An aspartate on a loop, flanked by serines and close to a hydrophobic stretch of strand, was the most distinctive residue of this site on antibiotic biosynthesis monooxygenase. The binder was a 92-residue helical miniprotein.

Target sequence: MVIVAGHITVNPQQRDSYLAGCVSIVEQARQTDGCLDFAITADLLDSDRVNIFERWESQTAVESFRNSGPSEDQSSAILSASVTEYDIASTRPLTDDGTA

Starting binder: GLSKKEVQELAALVAMRIDFRIFIIGGKPEKIAKSARRDIEEAKKKLTPEQRKEFKKELRKRLKEGKKDPKITPKQKKVLEEIEKILEEVFN

The two are predicted to dock like this:
């Protein structure tokens, strides 16, 4: 299981437009086999911050999504980025869904 | 004019956006390369001929660093190499 998580910053006046442009990417990711979770969200406190969270069944699944070509070209709005890919050795569910 | 530090920061920003497209977003190599060309050309417009030398040097360095990623795929490496060629072409 792979998690890709972190944040970017944008001009606060452009954040809503940036998020609007991310809708199709989120829709495509959530329809991709092996996508367990995919979110791009406004930060609650910092008006320039956008949080990223992805969870994939495997490295192969995330790489297949990246290779499929569903890119929106909004990277010119990004002022900084701090995003990390994590290989998950084990999981412990804290809620009663039973799947991870 | 921009200081040497500000030119280096502009190159770092362009490099970060290229890396974000390659390693985080993904997509077709030709689209990534087209977006990189646009960003490099827009940065060039903000620079004097003297500042362009510093920008090119700094961006080239950062693209070479991106190729050292231990998990880099052949596709990602090929795109970075294409962007290195674009960098030379834009400033030729």
């Amino acid at each position: 299981m792979v998690i890709v998580a972190g944040h970017i910053t944008v001009n606060p006046q452009q954040r809503d437009s940036y998020l609007a442009g991310c809708v199709s990417i989120v829709e495509q990711a959530r329809q991709t086999d092996g996508c367990l979770d995919f979110a791009i969200t406004a930060d609650l406190l910092d008006s320039d911050r956008v949080n990223i969270f992805e969870r994939w069944e495997s490295q192969t699944a995330v790489e297949s999504f990246r290779n499929s070509g569903p890119s929106e070209d909004q990277s010119s709005a990004i002022l900084s980025a701090s995003v990390t890919e994590y290989d998950i050795a084990s999981t412990r569910p804290l809620t009663d869904d039973g799947t991870a | 004019g921009l200081s040497k530090k500000e030119v280096q920061e502009l190159a770092a920003l362009v490099a970060m956006r290229i890396d974000f497209r390659i390693f985080i977003i993904g997509g077709k190599p030709e689209k990534i390369a087209k977006s990189a060309r646009r960003d490099i050309e827009e940065a060039k417009k903000k620079l004097t001929p003297e500042q362009r030398k510093e920008f090119k040097k700094e961006l080239r360095k950062r693209l070479k660093e991106g190729k050292k990623d231990p998990k880099i795929t052949p596709k990602q490496k090929k795109v970075l190499e294409e962007i290195e060629k674009i960098l030379e072409e834009v400033f030729n």

Structures and outcomes alike were computed, with each effect inferred by comparing modelled interfaces and nothing measured.

The binder's first helix laid Leu13, Met16, Phe20 and Ile24 against the target's strands, while its Arg21 and Arg38 paired with that aspartate, Asp73. Every substitution was made in the binder, on the working design, meaning the best one so far.

## Mutant 1

With arginine 17 to lysine and phenylalanine 20 to glutamate, the interface was predicted to become far weaker, and no reliable pose emerged. Arg17 had hydrogen-bonded to the target backbone at Ser75, Ser76 and Ile78, a network lysine could hardly reproduce. Phe20 had rested on the target's Ile8, Ile52, Ile78 and Ala81, poor surroundings for a charge.

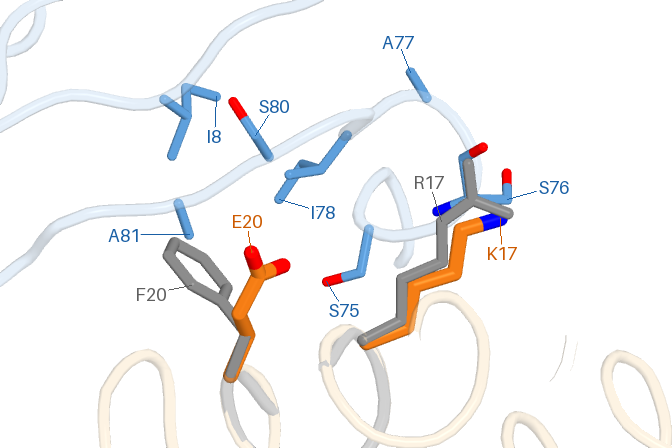
Arginine 17 to lysine and phenylalanine 20 to glutamate, overlaid on the earlier pose near Ile8, Ser75 and Ile78 (old side chains gray, new orange, target blue). Each close-up shows one of several predicted models, with close polar atoms joined by dashes; the text counts only contacts that most of the models share.

## Mutant 2

For glycine 26 to leucine with arginine 38 to histidine, the computed verdict was much worse. The complex could not be modelled confidently. Gly26 had sat in a loop grazing the target's Arg66, perhaps with little room to spare, and a short, mostly neutral histidine was unlikely to keep Arg38's salt bridge.

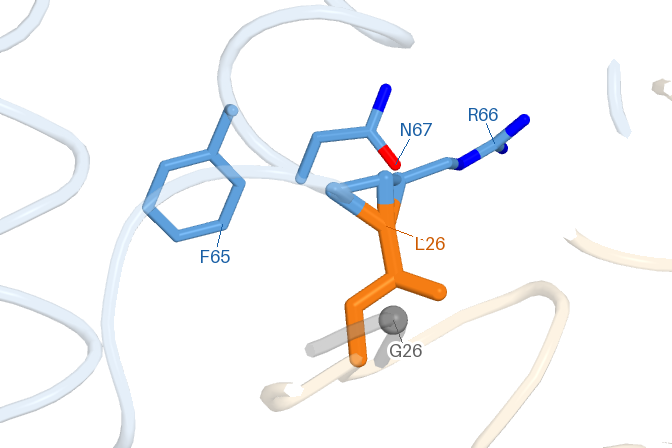
Glycine 26 to leucine, beside target Phe65, Arg66 and Asn67.

## Mutant 3

Against the working design, arginine 17 to serine with lysine 75 to arginine was expected to bind far worse. Its placement was uncertain. Serine was probably too short for Arg17's backbone partners, whereas arginine could in principle keep Lys75's hydrogen bond to the target's Asn67.

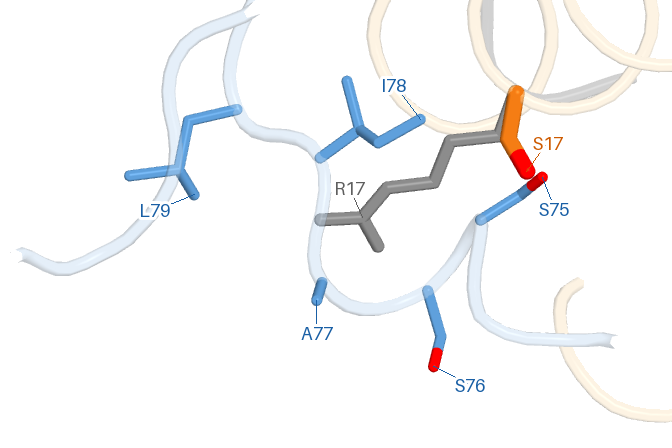
Arginine 17 to serine, overlaid on the earlier pose near target Ser75, Ser76 and Ile78.

## Mutant 4

Arginine 21 to leucine with lysine 31 to phenylalanine was predicted to leave the binder much less able to bind. The pose shifted: Leu21, unable to pair with Asp73, met the target's Ile25, and Phe31 lay against its Gln28 and Phe65. The new contacts apparently did not replace the old arrangement.

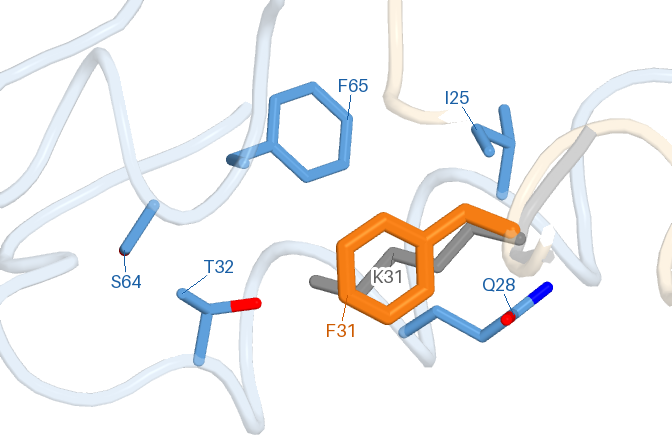
Lysine 31 to phenylalanine near target Gln28 and Phe65, with the old binder overlaid on the new pose.

## Mutant 5

The modelled effect of arginine 21 to glutamate with lysine 31 to proline was strongly unfavorable. No dependable pose was found. Glutamate would face the like charge of the target's Asp73, and proline may have disturbed the binder's second helix.

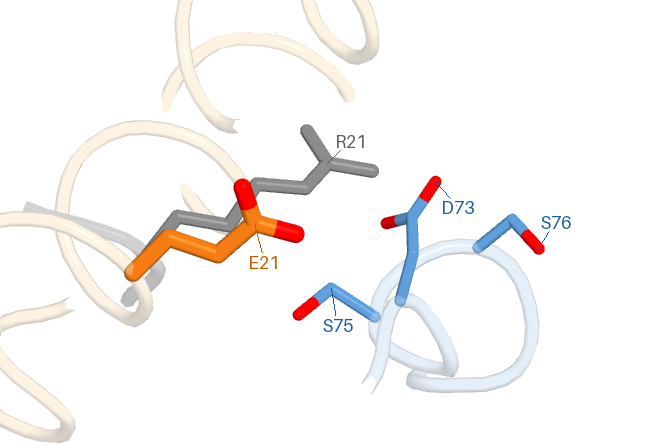
Arginine 21 to glutamate, overlaid on the earlier pose near target Asp73 and Ser75.

## Mutant 6

Under phenylalanine 23 to valine and isoleucine 25 to threonine, the predicted interface weakened greatly. Both positions only brushed the target, before and after, so the contacts did not explain the loss.

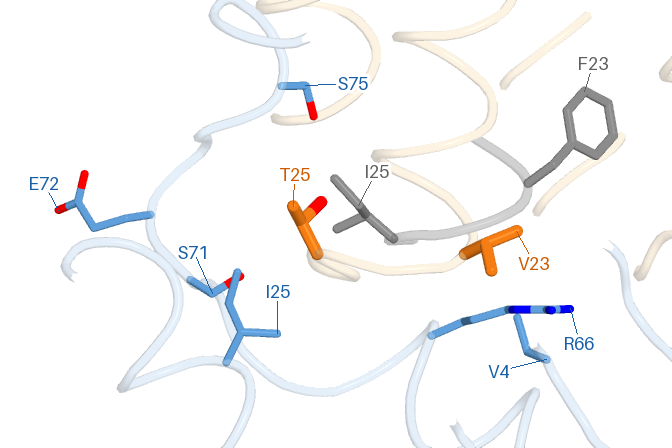
Phenylalanine 23 to valine and isoleucine 25 to threonine, near target Arg66, Ser71 and Ser75.

## Mutant 7

Arginine 17 to glutamate with phenylalanine 20 to tyrosine was judged far worse by the model. The binder found no convincing position. Glutamate could not donate Arg17's hydrogen bonds, and tyrosine would bring a hydroxyl among the target's isoleucines.

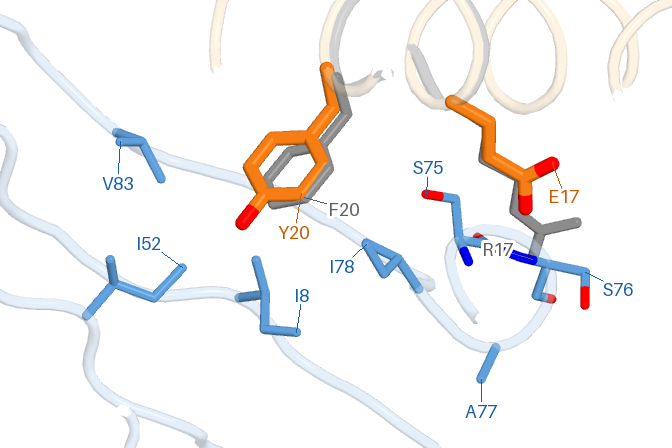
Arginine 17 to glutamate and phenylalanine 20 to tyrosine, overlaid on the earlier pose near target Ile8, Ile52 and Ser76.

## Mutant 8

Relative to the working design, phenylalanine 20 to leucine with phenylalanine 23 to tyrosine was predicted to bind worse. Leu20 kept the target's Ile78 and Ala81 but no longer reached Ile8 or Ile52, suggesting an underfilled patch. New hydrogen bonds, from Tyr23 to the target's Arg66 and from Arg21 to its Ser75, did not compensate.

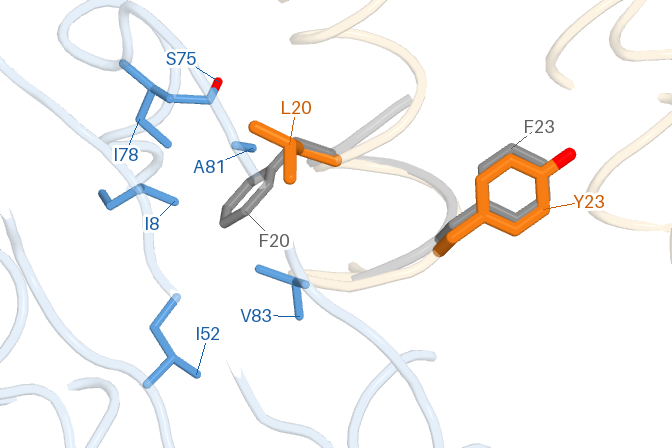
Phenylalanine 20 to leucine and phenylalanine 23 to tyrosine, with target Ile8, Ile52, Ile78 and Ala81.

## Mutant 9

Serine 35 to histidine with aspartate 39 to glutamine was expected to leave binding about as it was. His35 gained a hydrogen bond to the target's Ser75, but Arg21 stopped packing there, possibly an even trade. Gln39, like the aspartate, only skimmed the target's Ser76.

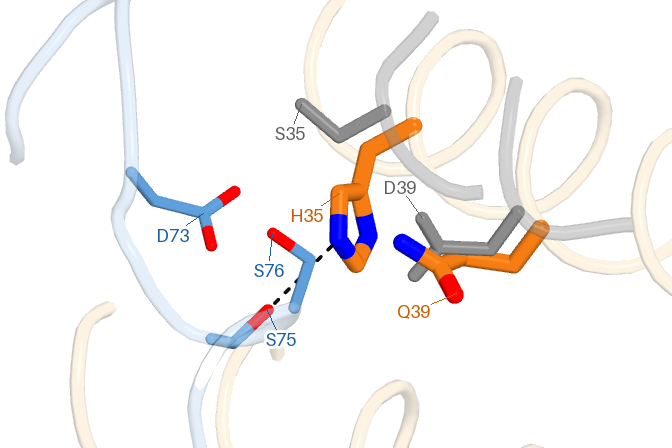
Serine 35 to histidine and aspartate 39 to glutamine, near target Asp73, Ser75 and Ser76.

## Mutant 10

Phenylalanine 20 to asparagine with isoleucine 24 to glutamine had a strongly unfavorable computed effect. No pose could be trusted. Polar amides had replaced the side chains covering the target's isoleucines and Val83, presumably removing the reward for burying that surface.

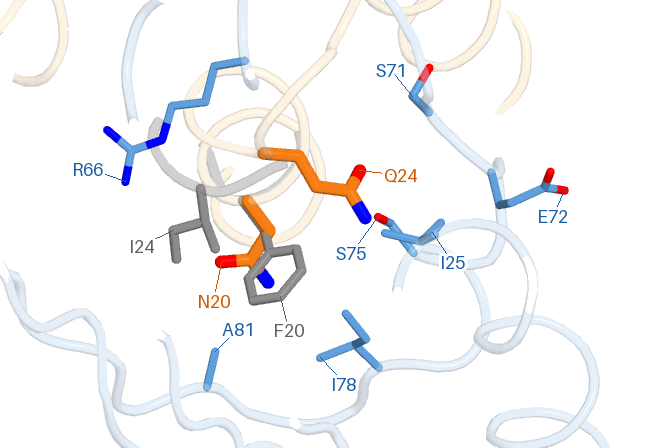
Phenylalanine 20 to asparagine and isoleucine 24 to glutamine, overlaid on the earlier pose near target Ile78 and Ala81.

## Mutant 11

With leucine 13 and arginine 17 both changed to phenylalanine, the interface was predicted to become far weaker. Docking was again unresolved. Leu13 had lain against the target's Leu79, where a ring might crowd, and Phe17 offered no side-chain hydrogen bonds.

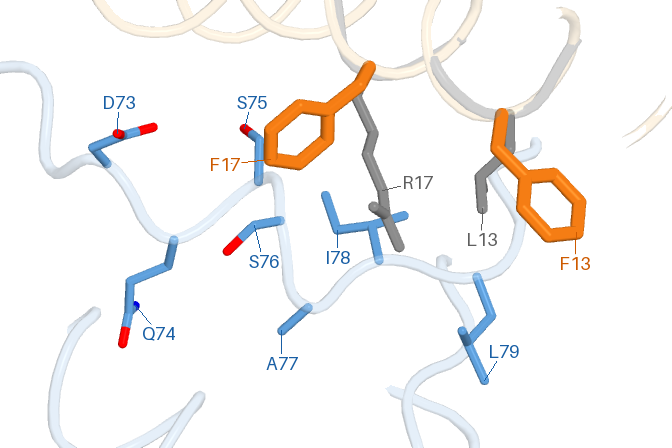
Leucine 13 and arginine 17 to phenylalanine, overlaid on the earlier pose near target Ser76, Ile78 and Leu79.

## Mutant 12

For glycine 27 to leucine with lysine 28 to phenylalanine, the computed verdict was worse. Gly27's backbone bond to the target's Arg66 disappeared. Leu27 met the target's Pro70 and Asp73, Phe28 its Ser68, and Gly26 bonded to its Asn67 and Gly69. This rearrangement may have pulled on the helix, since Phe20 lost the target's Ala81.

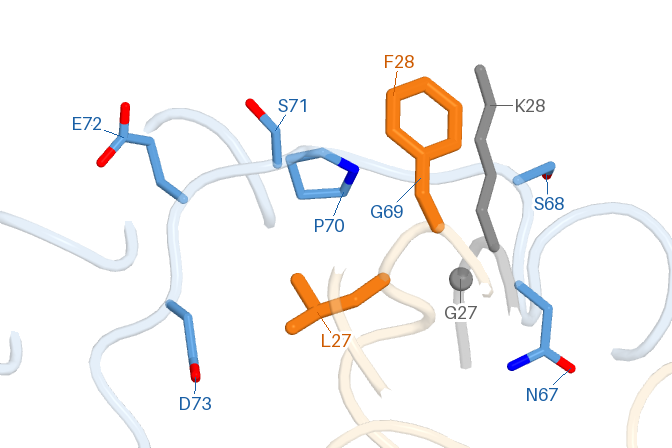
Glycine 27 to leucine and lysine 28 to phenylalanine, near target Ser68, Pro70 and Asp73.

## Mutant 13

Compared with the working design, glycine 27 to glutamate with lysine 75 to phenylalanine was expected to bind far worse. No credible complex formed. A side chain at 27 may again have disrupted the backbone pairing, and phenylalanine could not hydrogen-bond to the target's Asn67.

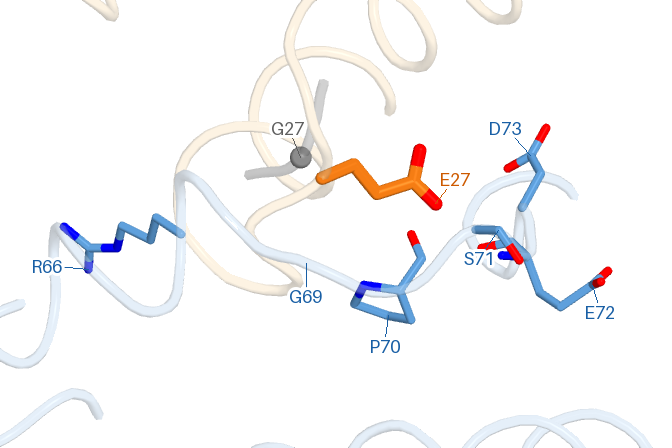
Glycine 27 to glutamate, near target Arg66, Glu72 and Asp73.

## Mutant 14

Arginine 38 to leucine with aspartate 39 to glutamate was predicted to leave the binder much less able to bind. The pose was indeterminate. Losing the charge that paired with the target's Asp73 seemed a likelier cause than lengthening a peripheral acid.

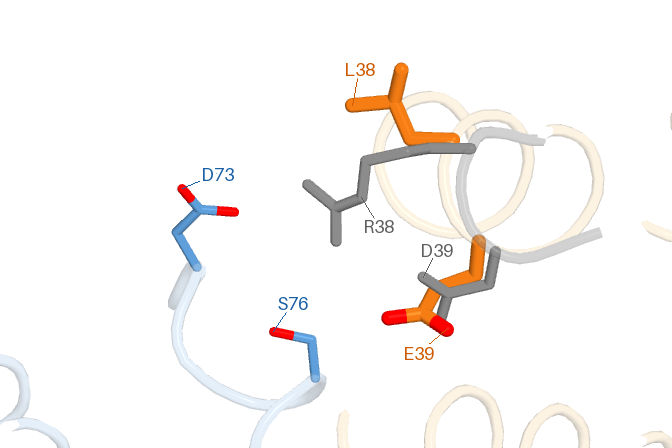
Arginine 38 to leucine and aspartate 39 to glutamate, near target Asp73 and Ser76.

## Mutant 15

The modelled effect of isoleucine 25 to glutamate with lysine 75 to glutamine was roughly neutral. Glu25 stayed at the fringe, Gln75 lost the hydrogen bond to the target's Asn67, and Phe20 slipped from its Ala81. Neither lost contact appeared essential.

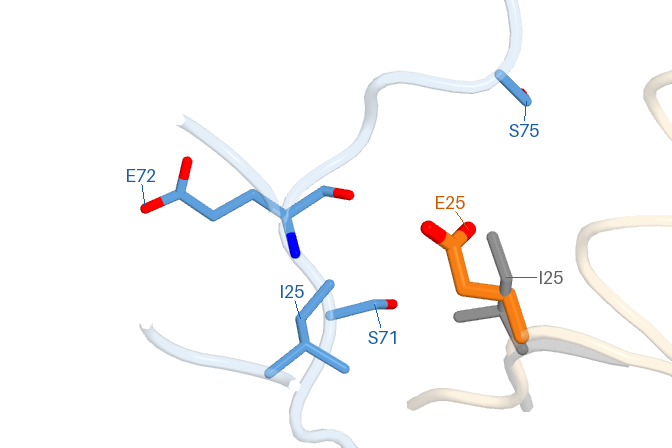
Isoleucine 25 to glutamate, near target Ile25, Ser71 and Glu72.

## Mutant 16

Under lysine 31 to aspartate and lysine 75 to arginine, the predicted interface became stronger. Asp31 settled against the target's Ser71, which lysine had only grazed, and the binder's Ile25 gained the target's Pro70. Arg75 packed against the target's Asn67 and hydrogen-bonded to both its side chain and backbone, as a guanidinium's several donors allow. Both substitutions entered the working design, and the result pointed to Ser17 as mutant 3's problem.

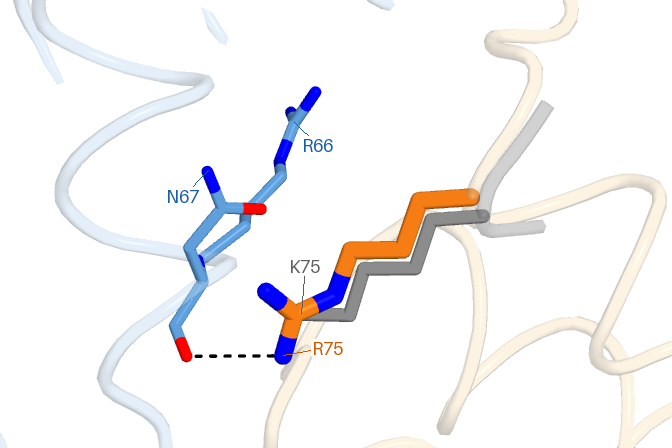
Lysine 75 to arginine, beside target Arg66 and Asn67.

## Mutant 17

Lysine 28 to arginine with aspartate 39 to leucine was judged better by the model. Arg28 remained marginal, near the target's Asn67, while Leu39 packed against its Ser76, previously just brushed. Covering that serine with a nonpolar side chain plausibly helped, though it was not tested alone. Both were carried forward.

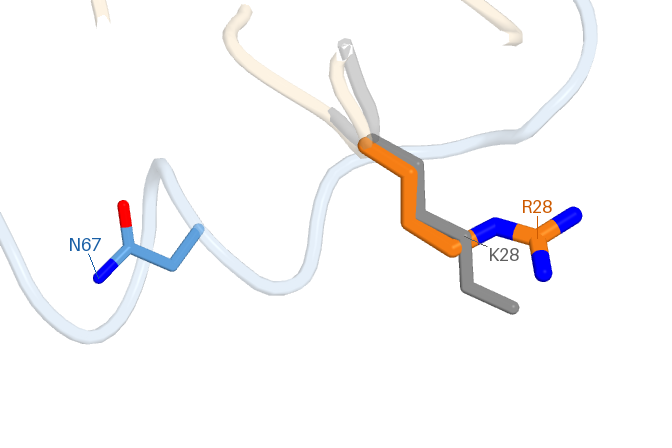
Lysine 28 to arginine, beside target Asn67.

## Mutant 18

Against the updated working design, phenylalanine 23 to methionine with glycine 26 to alanine was predicted to bind far worse. Met23 retained a backbone hydrogen bond with the target's Arg66, and Ala26 pressed against that residue. Arg38 gained a salt bridge to the target's Asp73, but Arg21 and Ile25 both lost its Pro70, suggesting that even a methyl group might shift the fit.

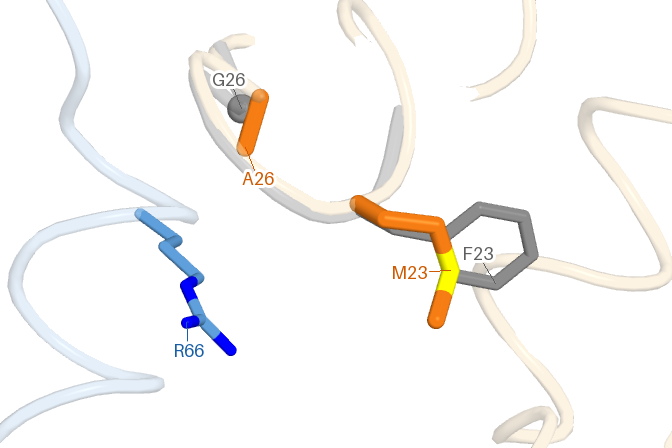
Phenylalanine 23 to methionine and glycine 26 to alanine, beside target Arg66.

## Mutant 19

Leucine 39 to methionine with arginine 75 to glutamate was expected to leave the binder less able to bind. Met39 gave up the packing on the target's Ser76, Glu75 made no lasting contact, and Arg38 lost a salt bridge to the target's Glu72. These losses together probably explained the decline.

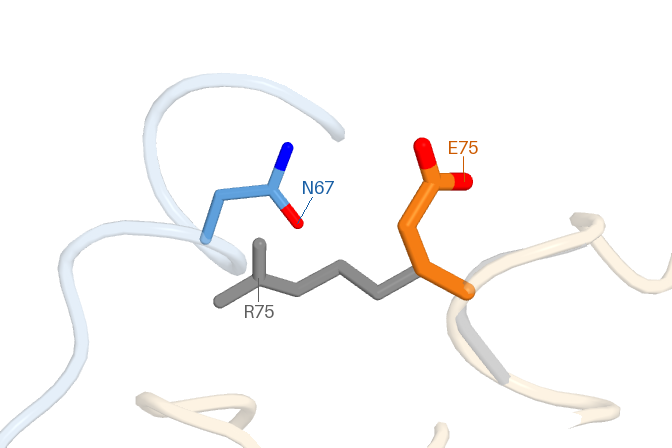
Arginine 75 to glutamate, beside target Asn67.

## What the site favored

The best design was mutant 17, carrying Arg28, Asp31, Leu39 and Arg75. Its interface was confidently modelled, and its predicted binding was far better than the starting binder's.

Final binder: GLSKKEVQELAALVAMRIDFRIFIIGGRPEDIAKSARRLIEEAKKKLTPEQRKEFKKELRKRLKEGKKDPKITPRQKKVLEEIEKILEEVFN

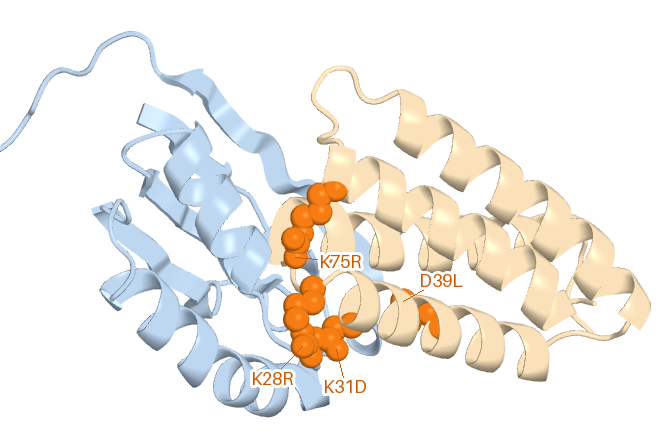
The final complex, target pale blue and binder pale orange, with substituted side chains as orange spheres.

The predictions favored a hydrophobic face on the binder's first helix: Leu13, Met16, Ile24 and a central Phe20, covering the target's Ile8, Ile52 and stretch from Ile78 to Val83. Around it they favored arginines, at 17 for the target backbone near Ser76, at 21 and 38 for its acidic Glu72 and Asp73, and at 75 for its Asn67. Asp31 and Leu39 suited the edge, against the target's Ser71 and Ser76.

They disfavored polar or smaller residues at 20, replacing Phe23 or the arginines at 17, 21 and 38, and any side chain at Gly26 or Gly27. Because substitutions came in pairs, each preference remained an inference, firmest where different mutants agreed.